# A nanobody against a Caulobacter HicB-like antitoxin

## The target and its site

Our target was a Caulobacter protein containing a HicB-like antitoxin domain, and the sequence we'll look at may be just one domain of it.

Here is the target: MIRRRNYRIVLKTLSVEDGGGYLATVPDLPGCMSDGATEAEVLTNIEDAIAQWIDHALSEGRKIPEPDRHYRYGT

And here is the starting nanobody, our binder: EVQLVESGGGLVQAGGSLRLFCAASGFTVSDNQISWLRQAPGKRREWVALIMPAGSTLYADSVKDRFTISRDNAKNTVSLQMNSLKPEDTAIYFCARLPYYGDREIDSDYDYWGQGTQVTVSS

Predicted starting complex, target first:
């Protein structure tokens, strides 16, 4: 069991109307996301969110989704 | 002890506005993800809006540009400003806290809920 899997992180910048800053999501982990005022902050926060997501899934007896690493570069 | 208490619901005519409030105790709203959700009669509960710790906001398509989620850190409250209300917005509105691992669309992923406040929009 690998706790530090290499999940794809999607970053987007937010408009001022949406609070500004950065939003990170993890497509392979449903609902896993974080925000931050800077790119560095959001990247730190999303790593913590991933860890908590995995710990919660394990506590519920759920299987942990594998990162999608096969054929990802070719689509 | 963690509590969320909604207020501000009521009866309003279509096209009108209403502001809901969610008072939190036992935790700091600015360190947490807080959503508004709603449940219309005979329908499943649906997610409406979310505010995240750094201030990012997300909205369901059905309310975008009409509703604004915000928070007052000094009062430890989250609010929902609802403008251009439609009869379809009639529902019980809940505030709820979403852990970092939660999916905003899944009710069982929220760890604390308010009691709900009724909003009724008449035509």
């Amino acid at each position: 069991m690998i706790r530090r899997r290499n999940y794809r992180i999607v970053l987007k910048t937010l408009s001022v109307e949406d609070g500004g800053g950065y939003l990170a999501t993890v497509p392979d982990l449903p609902g896993c996301m974080s925000d931050g005022a800077t790119e560095a902050e959001v990247l730190t926060n999303i790593e913590d969110a991933i860890a908590q997501w995995i710990d919660h899934a394990l506590s519920e007896g759920r299987k942990i989704p594998e990162p999608d690493r096969h054929y990802r570069y070719g689509t | 002890e963690v509590q969320l208490v909604e207020s501000g619901g009521g009866l309003v005519q279509a096209g009108g506005s209403l502001r809901l409030f969610c008072a939190a105790s036992g935790f700091t709203v600015s360190d947490n993800q807080i959503s508004w959700l709603r449940q219309a009669p005979g329908k499943r509960r649906e997610w409406v809006a979310l505010i995240m710790p750094a201030g990012s906001t997300l909205y369901a398509d059905s309310v975008k540009d009409r509703f604004t989620i915000s928070r007052d850190n000094a009062k430890n409250t989250v609010s929902l400003q609802m403008n251009s209300l439609k009869p379809e917005d009639t529902a019980i509105y809940f505030c709820a806290r979403l852990p970092y691992y939660g999916d905003r669309e899944i009710d069982s992923d929220y760890d604390y809920w308010g009691q709900g406040t009724q909003v009724t929009v008449s035509s």

Picture the site on the target in three parts. Strands supplied Leu23 and the stretch from Met33 to Gly36. Loops supplied residues such as Asp18, Gly31 and Ala37, and a helical surface presented Gln52, Trp53 and His56. The nanobody met the strands with its CDR2 loop and the helical surface with CDR3.

Every structure and binding change I'll describe came from computation, and none was measured. We'll compare each mutant with the current lead, meaning the best design up to that point, beginning with the starting nanobody.

## CDR3 and the CDR2 turn

The first mutant, D109Y, was predicted to diminish binding. The binder's Asp109, in CDR3, had no consistent contact with the target, yet with tyrosine there the complex could not be modelled reliably. The contacts didn't explain this loss.

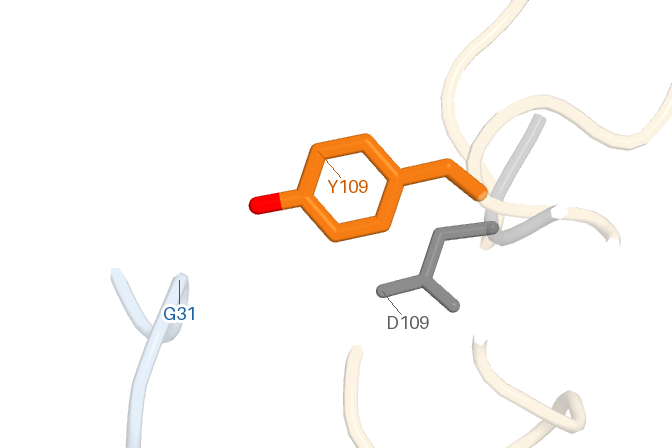
D109Y is laid onto the earlier design's pose, with the old side chain in gray, the new one in orange and target Gly31 in blue. In every panel, a dashed line is a polar contact in that particular model; the text follows the consensus of the predictions, so the two can differ.

With A54K, in CDR2, computed binding went down. The binder's Ala54 had hydrogen-bonded through its backbone to target Asp35 while resting against Asp35 and Gly36. The lysine mutant had no dependable placement. You might expect a positive charge to suit a nearby aspartate, but perhaps this long, flexible side chain fitted the turn poorly.

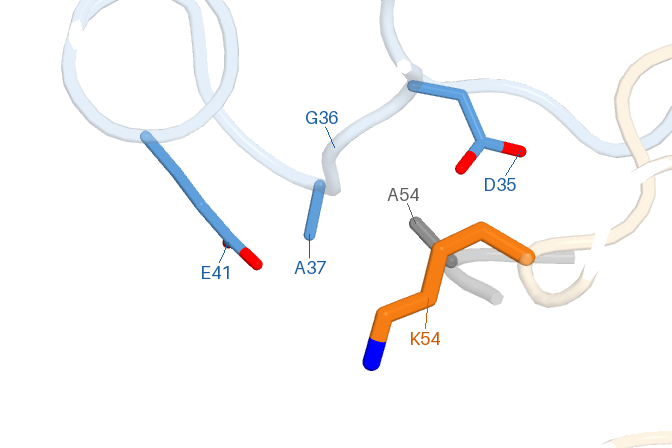
A54K is shown with target Asp35, Gly36, Ala37 and Glu41.

Back in CDR3, Y101L lowered computed binding. The binder's Tyr101 had lain against target Gln52 and His56, and with leucine the binding arrangement became uncertain. Leucine is hydrophobic but has no flat ring or hydroxyl, so I'd infer that hydrophobicity alone wasn't enough for this helical surface.

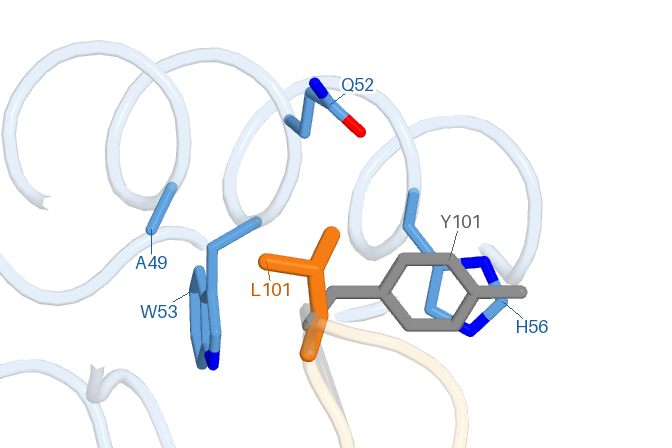
Y101L appears beside target Ala49, Gln52, Trp53 and His56.

The CDR2 mutation S56R was predicted to diminish binding. The binder's Ser56 had sat against target Asp35, hydrogen-bonding to it through both backbone and side chain. With arginine, no convincing complex emerged. A salt bridge was possible in principle, but there may have been too little room for so large a residue.

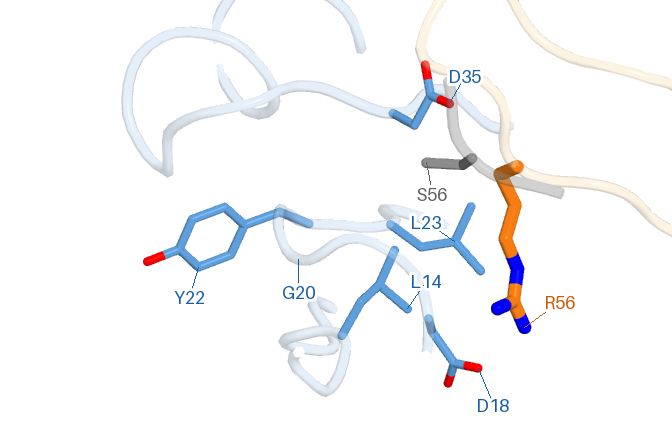
S56R is shown among target residues including Asp18, Tyr22, Leu23 and Asp35.

Computed binding fell with Y101N. The binder lost the tyrosine that had met target Gln52 and His56, and the mutant couldn't be positioned with confidence. Asparagine can form hydrogen bonds but covers much less surface, which suggested that polarity was no substitute for the ring either.

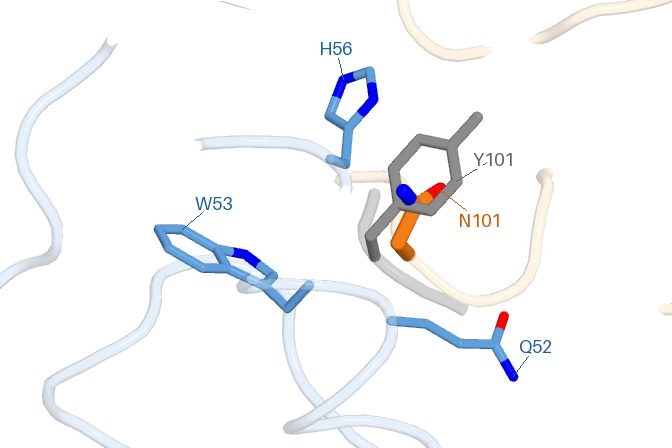
Y101N is drawn with target Gln52, Trp53 and His56.

## CDR2 against the target's strands

For M52H, the prediction was diminished binding. The binder's Met52 had stretched across target Leu23, Met33, Ser34 and Asp35, whereas histidine left the complex poorly defined. Methionine is flexible and nonpolar, and it probably molded itself to the leucine and methionine opposite in a way that a rigid, polar ring could not.

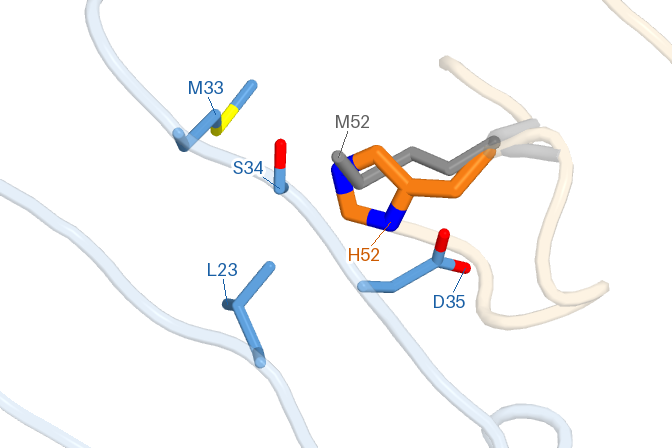
M52H is overlaid on the earlier design's pose, with target Leu23, Met33, Ser34 and Asp35.

L50V left computed binding about where it was. The binder's Leu50, in CDR2, only grazed target Met33, and valine did the same. Shortening such a marginal side chain apparently mattered little, and the current lead kept its leucine.

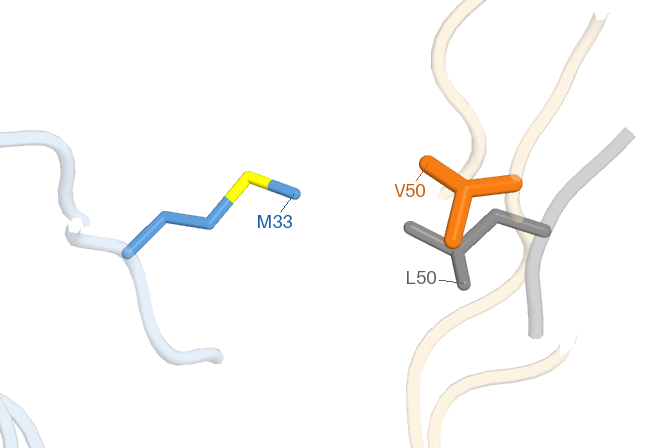
L50V is shown near target Met33.

M52N sent computed binding down. The binder's methionine had covered the patch around target Leu23 and Met33, and with asparagine no reliable arrangement took its place. A short amide would presumably struggle to reach that patch and be costly to pull out of water.

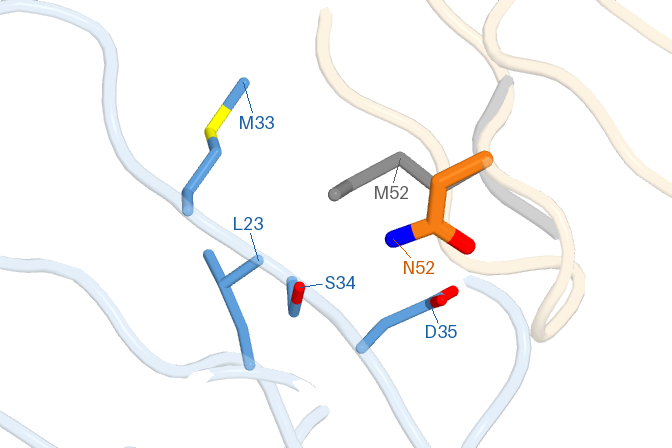
M52N is placed on the earlier design's pose beside target Leu23, Met33, Ser34 and Asp35.

With A54H, predicted binding was essentially unchanged. Histidine preserved the binder's backbone hydrogen bond to target Asp35 and the packing against Asp35 and Gly36, and it also reached Ala37. So size alone couldn't account for the lysine result. The added contact brought no clear advantage, though, and alanine stayed.

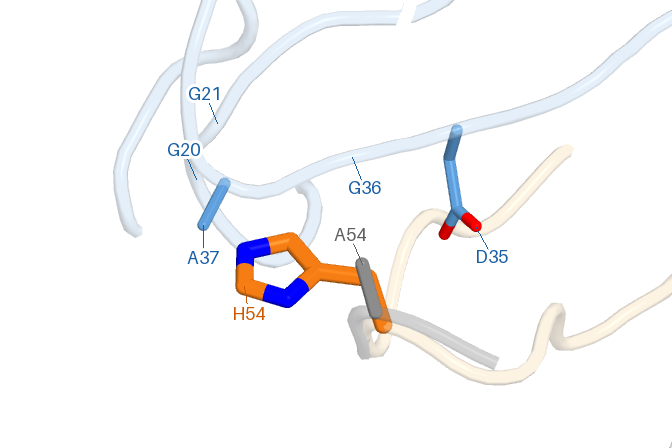
A54H appears with target Gly20, Gly21, Asp35, Gly36 and Ala37.

The M52Q mutant was predicted to bind less well. Where the binder's methionine had fitted against target Leu23 and Met33 through Asp35, glutamine gave no trustworthy model. This was a useful comparison, because glutamine has roughly methionine's length and flexibility. The likely difficulty was its polar tip.

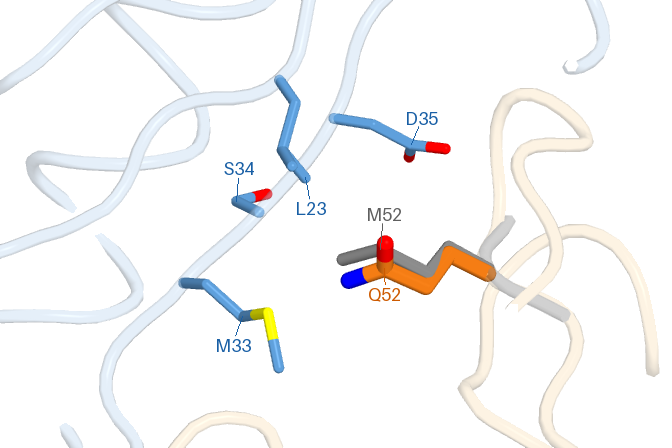
M52Q is shown with target Leu23, Met33, Ser34 and Asp35.

## CDR3 and the helical surface

Y100P was predicted to boost binding. The binder's Tyr100 had leaned on target Ala49, while proline sat against target Gln52. Proline restricts the backbone, so it may have held CDR3 in a suitable shape, although the shifted contact could also have contributed. This mutant became the current lead.

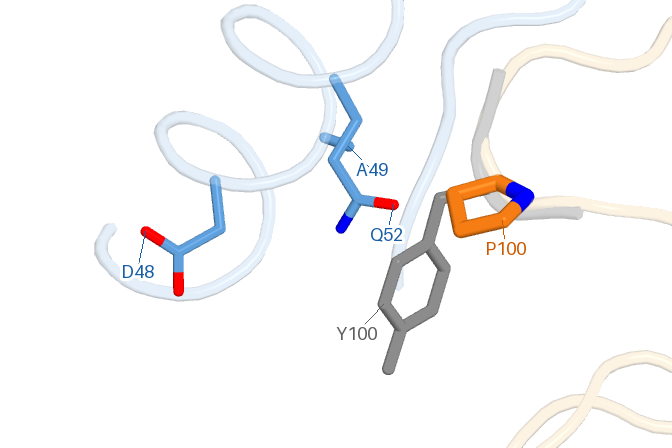
Y100P is drawn beside target Asp48, Ala49 and Gln52.

On that background, D109Y drove computed binding sharply down. As before, the binder's Asp109 made no lasting contact with the target, and the tyrosine mutant had no clear binding geometry. Perhaps aspartate supported the shape of CDR3, but the contacts offered no explanation.

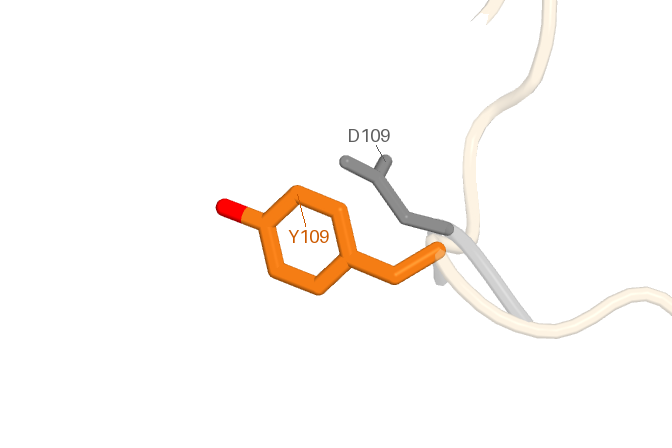
D109Y is laid onto the earlier design's pose, with no target residue close enough to be drawn.

## In and around the CDR2 turn

Y59N made little difference to computed binding. Neither tyrosine nor asparagine at binder position 59 engaged the target steadily, which fitted a side chain lying outside the working interface. The mutation wasn't carried forward.

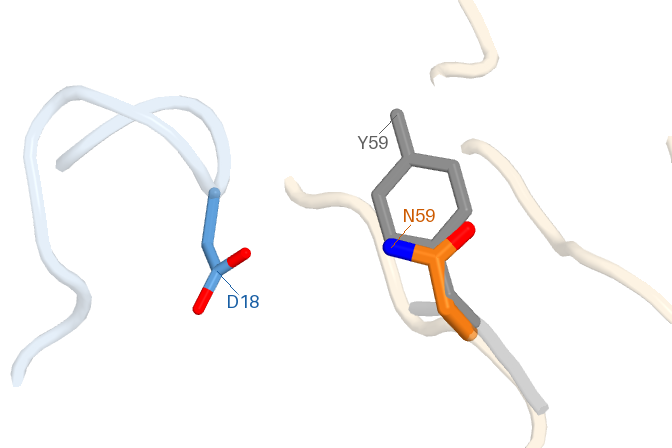
Y59N is shown with target Asp18.

A54N was predicted to diminish binding greatly. The binder's alanine had offered a backbone hydrogen bond to target Asp35 and a close fit against Asp35 and Gly36, while the asparagine mutant couldn't be placed reliably. The contacts didn't reveal why histidine had been tolerated when lysine and asparagine were not. Remember, too, that only asparagine was tried alongside Y100P.

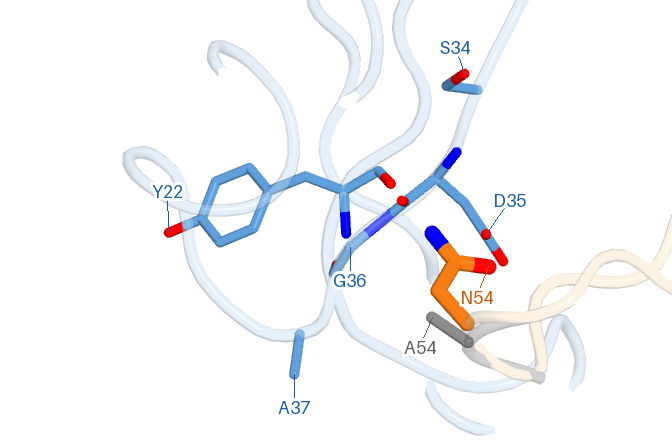
A54N is overlaid on the earlier design's pose near target Tyr22 and Ser34 through Ala37.

When M52N was added to the lead carrying Y100P, computed binding dropped steeply. The binder's Met52 had still covered target Leu23 and Met33 through Asp35, and asparagine again left the complex uncertain. The proline in CDR3 apparently hadn't relieved the need for this nonpolar contact.

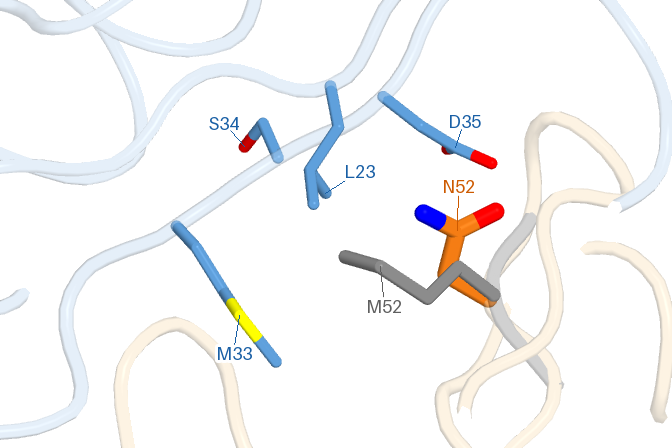
M52N is set onto the earlier design's pose with target Leu23, Met33, Ser34 and Asp35.

With S56A, computed binding went up. The binder gave up serine's side-chain hydrogen bond to target Asp35 but kept the backbone bond and the packing. How could losing a hydrogen bond help? A hydroxyl must shed water to enter an interface, and this one may not have repaid that cost. Together with the arginine result, that suggested a snug space suited to a small, nonpolar group. The current lead became Y100P+S56A.

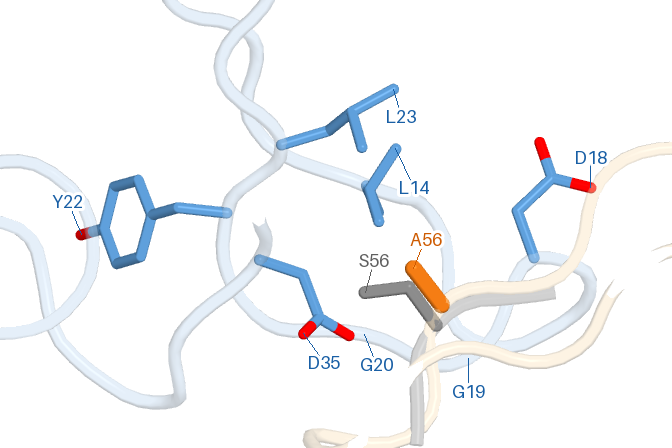
S56A appears among target residues including Leu14, Asp18, Leu23 and Asp35.

## The helical surface and the target's Asp18 loop

Y101L, made on this lead, produced a large fall in computed binding. By now the binder's Tyr101 lay against target Trp53 and His56, both aromatic, and leucine yielded no credible bound arrangement. Like the earlier mutations here, this pointed to a need for tyrosine's broad ring.

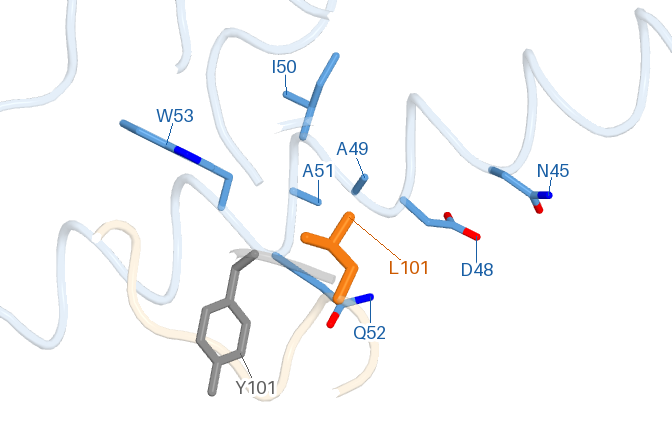
Y101L is shown with target residues including Ala49, Gln52 and Trp53.

T57K, in CDR2, was predicted to boost binding. The binder's Thr57 had shared a backbone-to-backbone hydrogen bond with target Asp18, and its side chain had also bonded to that residue's backbone. Lysine kept the first interaction and traded the second for packing against Asp18. Its positive charge may have suited this acidic loop, which also held Glu17, although no salt bridge was modelled. The mutation joined the current lead.

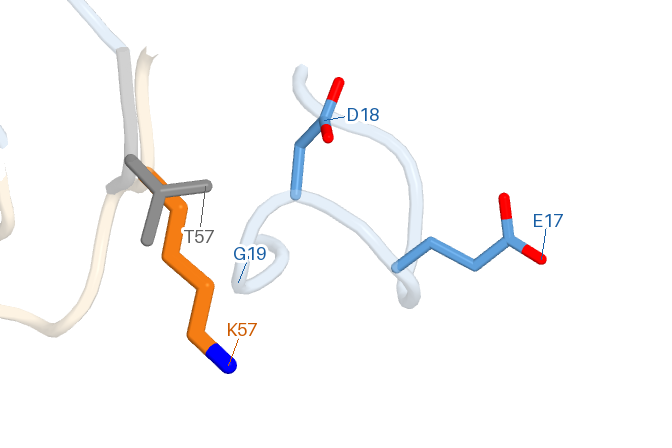
T57K is drawn with target Glu17, Asp18 and Gly19.

## The whole interface

That made S56A+T57K+Y100P the best design overall. Its computed binding was far above that of the starting nanobody, and its interface was predicted with confidence.

Here is its sequence: EVQLVESGGGLVQAGGSLRLFCAASGFTVSDNQISWLRQAPGKRREWVALIMPAGAKLYADSVKDRFTISRDNAKNTVSLQMNSLKPEDTAIYFCARLPPYGDREIDSDYDYWGQGTQVTVSS

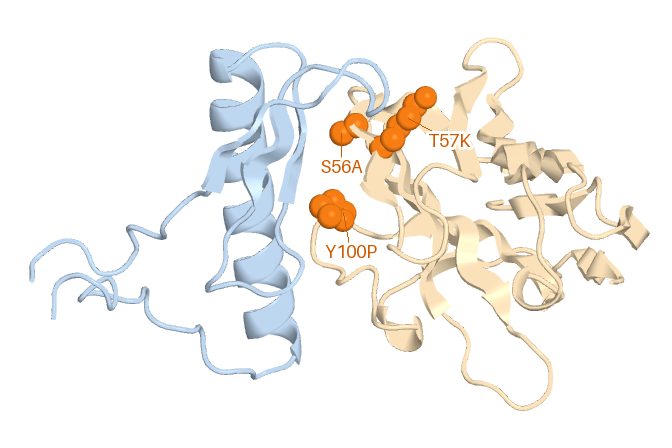
The whole final complex shows the target in pale blue and the binder in pale orange, with the side chains of S56A+T57K+Y100P as orange spheres.

So what did this target want from a binder? Along its strands, the predictions favored a flexible, nonpolar methionine at binder position 52, covering target Leu23 and Met33. Next to it, the binder's Ala54, Gly55 and Ala56 presented their backbones to target Asp35. Alanine was the best residue tried at position 56, while position 54 accepted alanine or histidine. Lysine was preferred at binder position 57, facing the target's acidic loop with the backbone bond to Asp18 intact.

At the helical surface, the predictions favored proline at binder position 100, against target Gln52, and an aromatic tyrosine at 101, against target Trp53 and His56. The binder's Leu58 and Asp103 also touched the target, at Leu23 and Gly31 respectively, but like Gly55 they were never varied.

As for what to avoid in the binder, the predictions argued against polar replacements at 52, lysine or asparagine at 54, bulky arginine at 56, and giving up the ring at 101. They tolerated the mutations tried at 50 and 59, but favored keeping Asp109 over tyrosine, even though that aspartate had no steady partner on the target.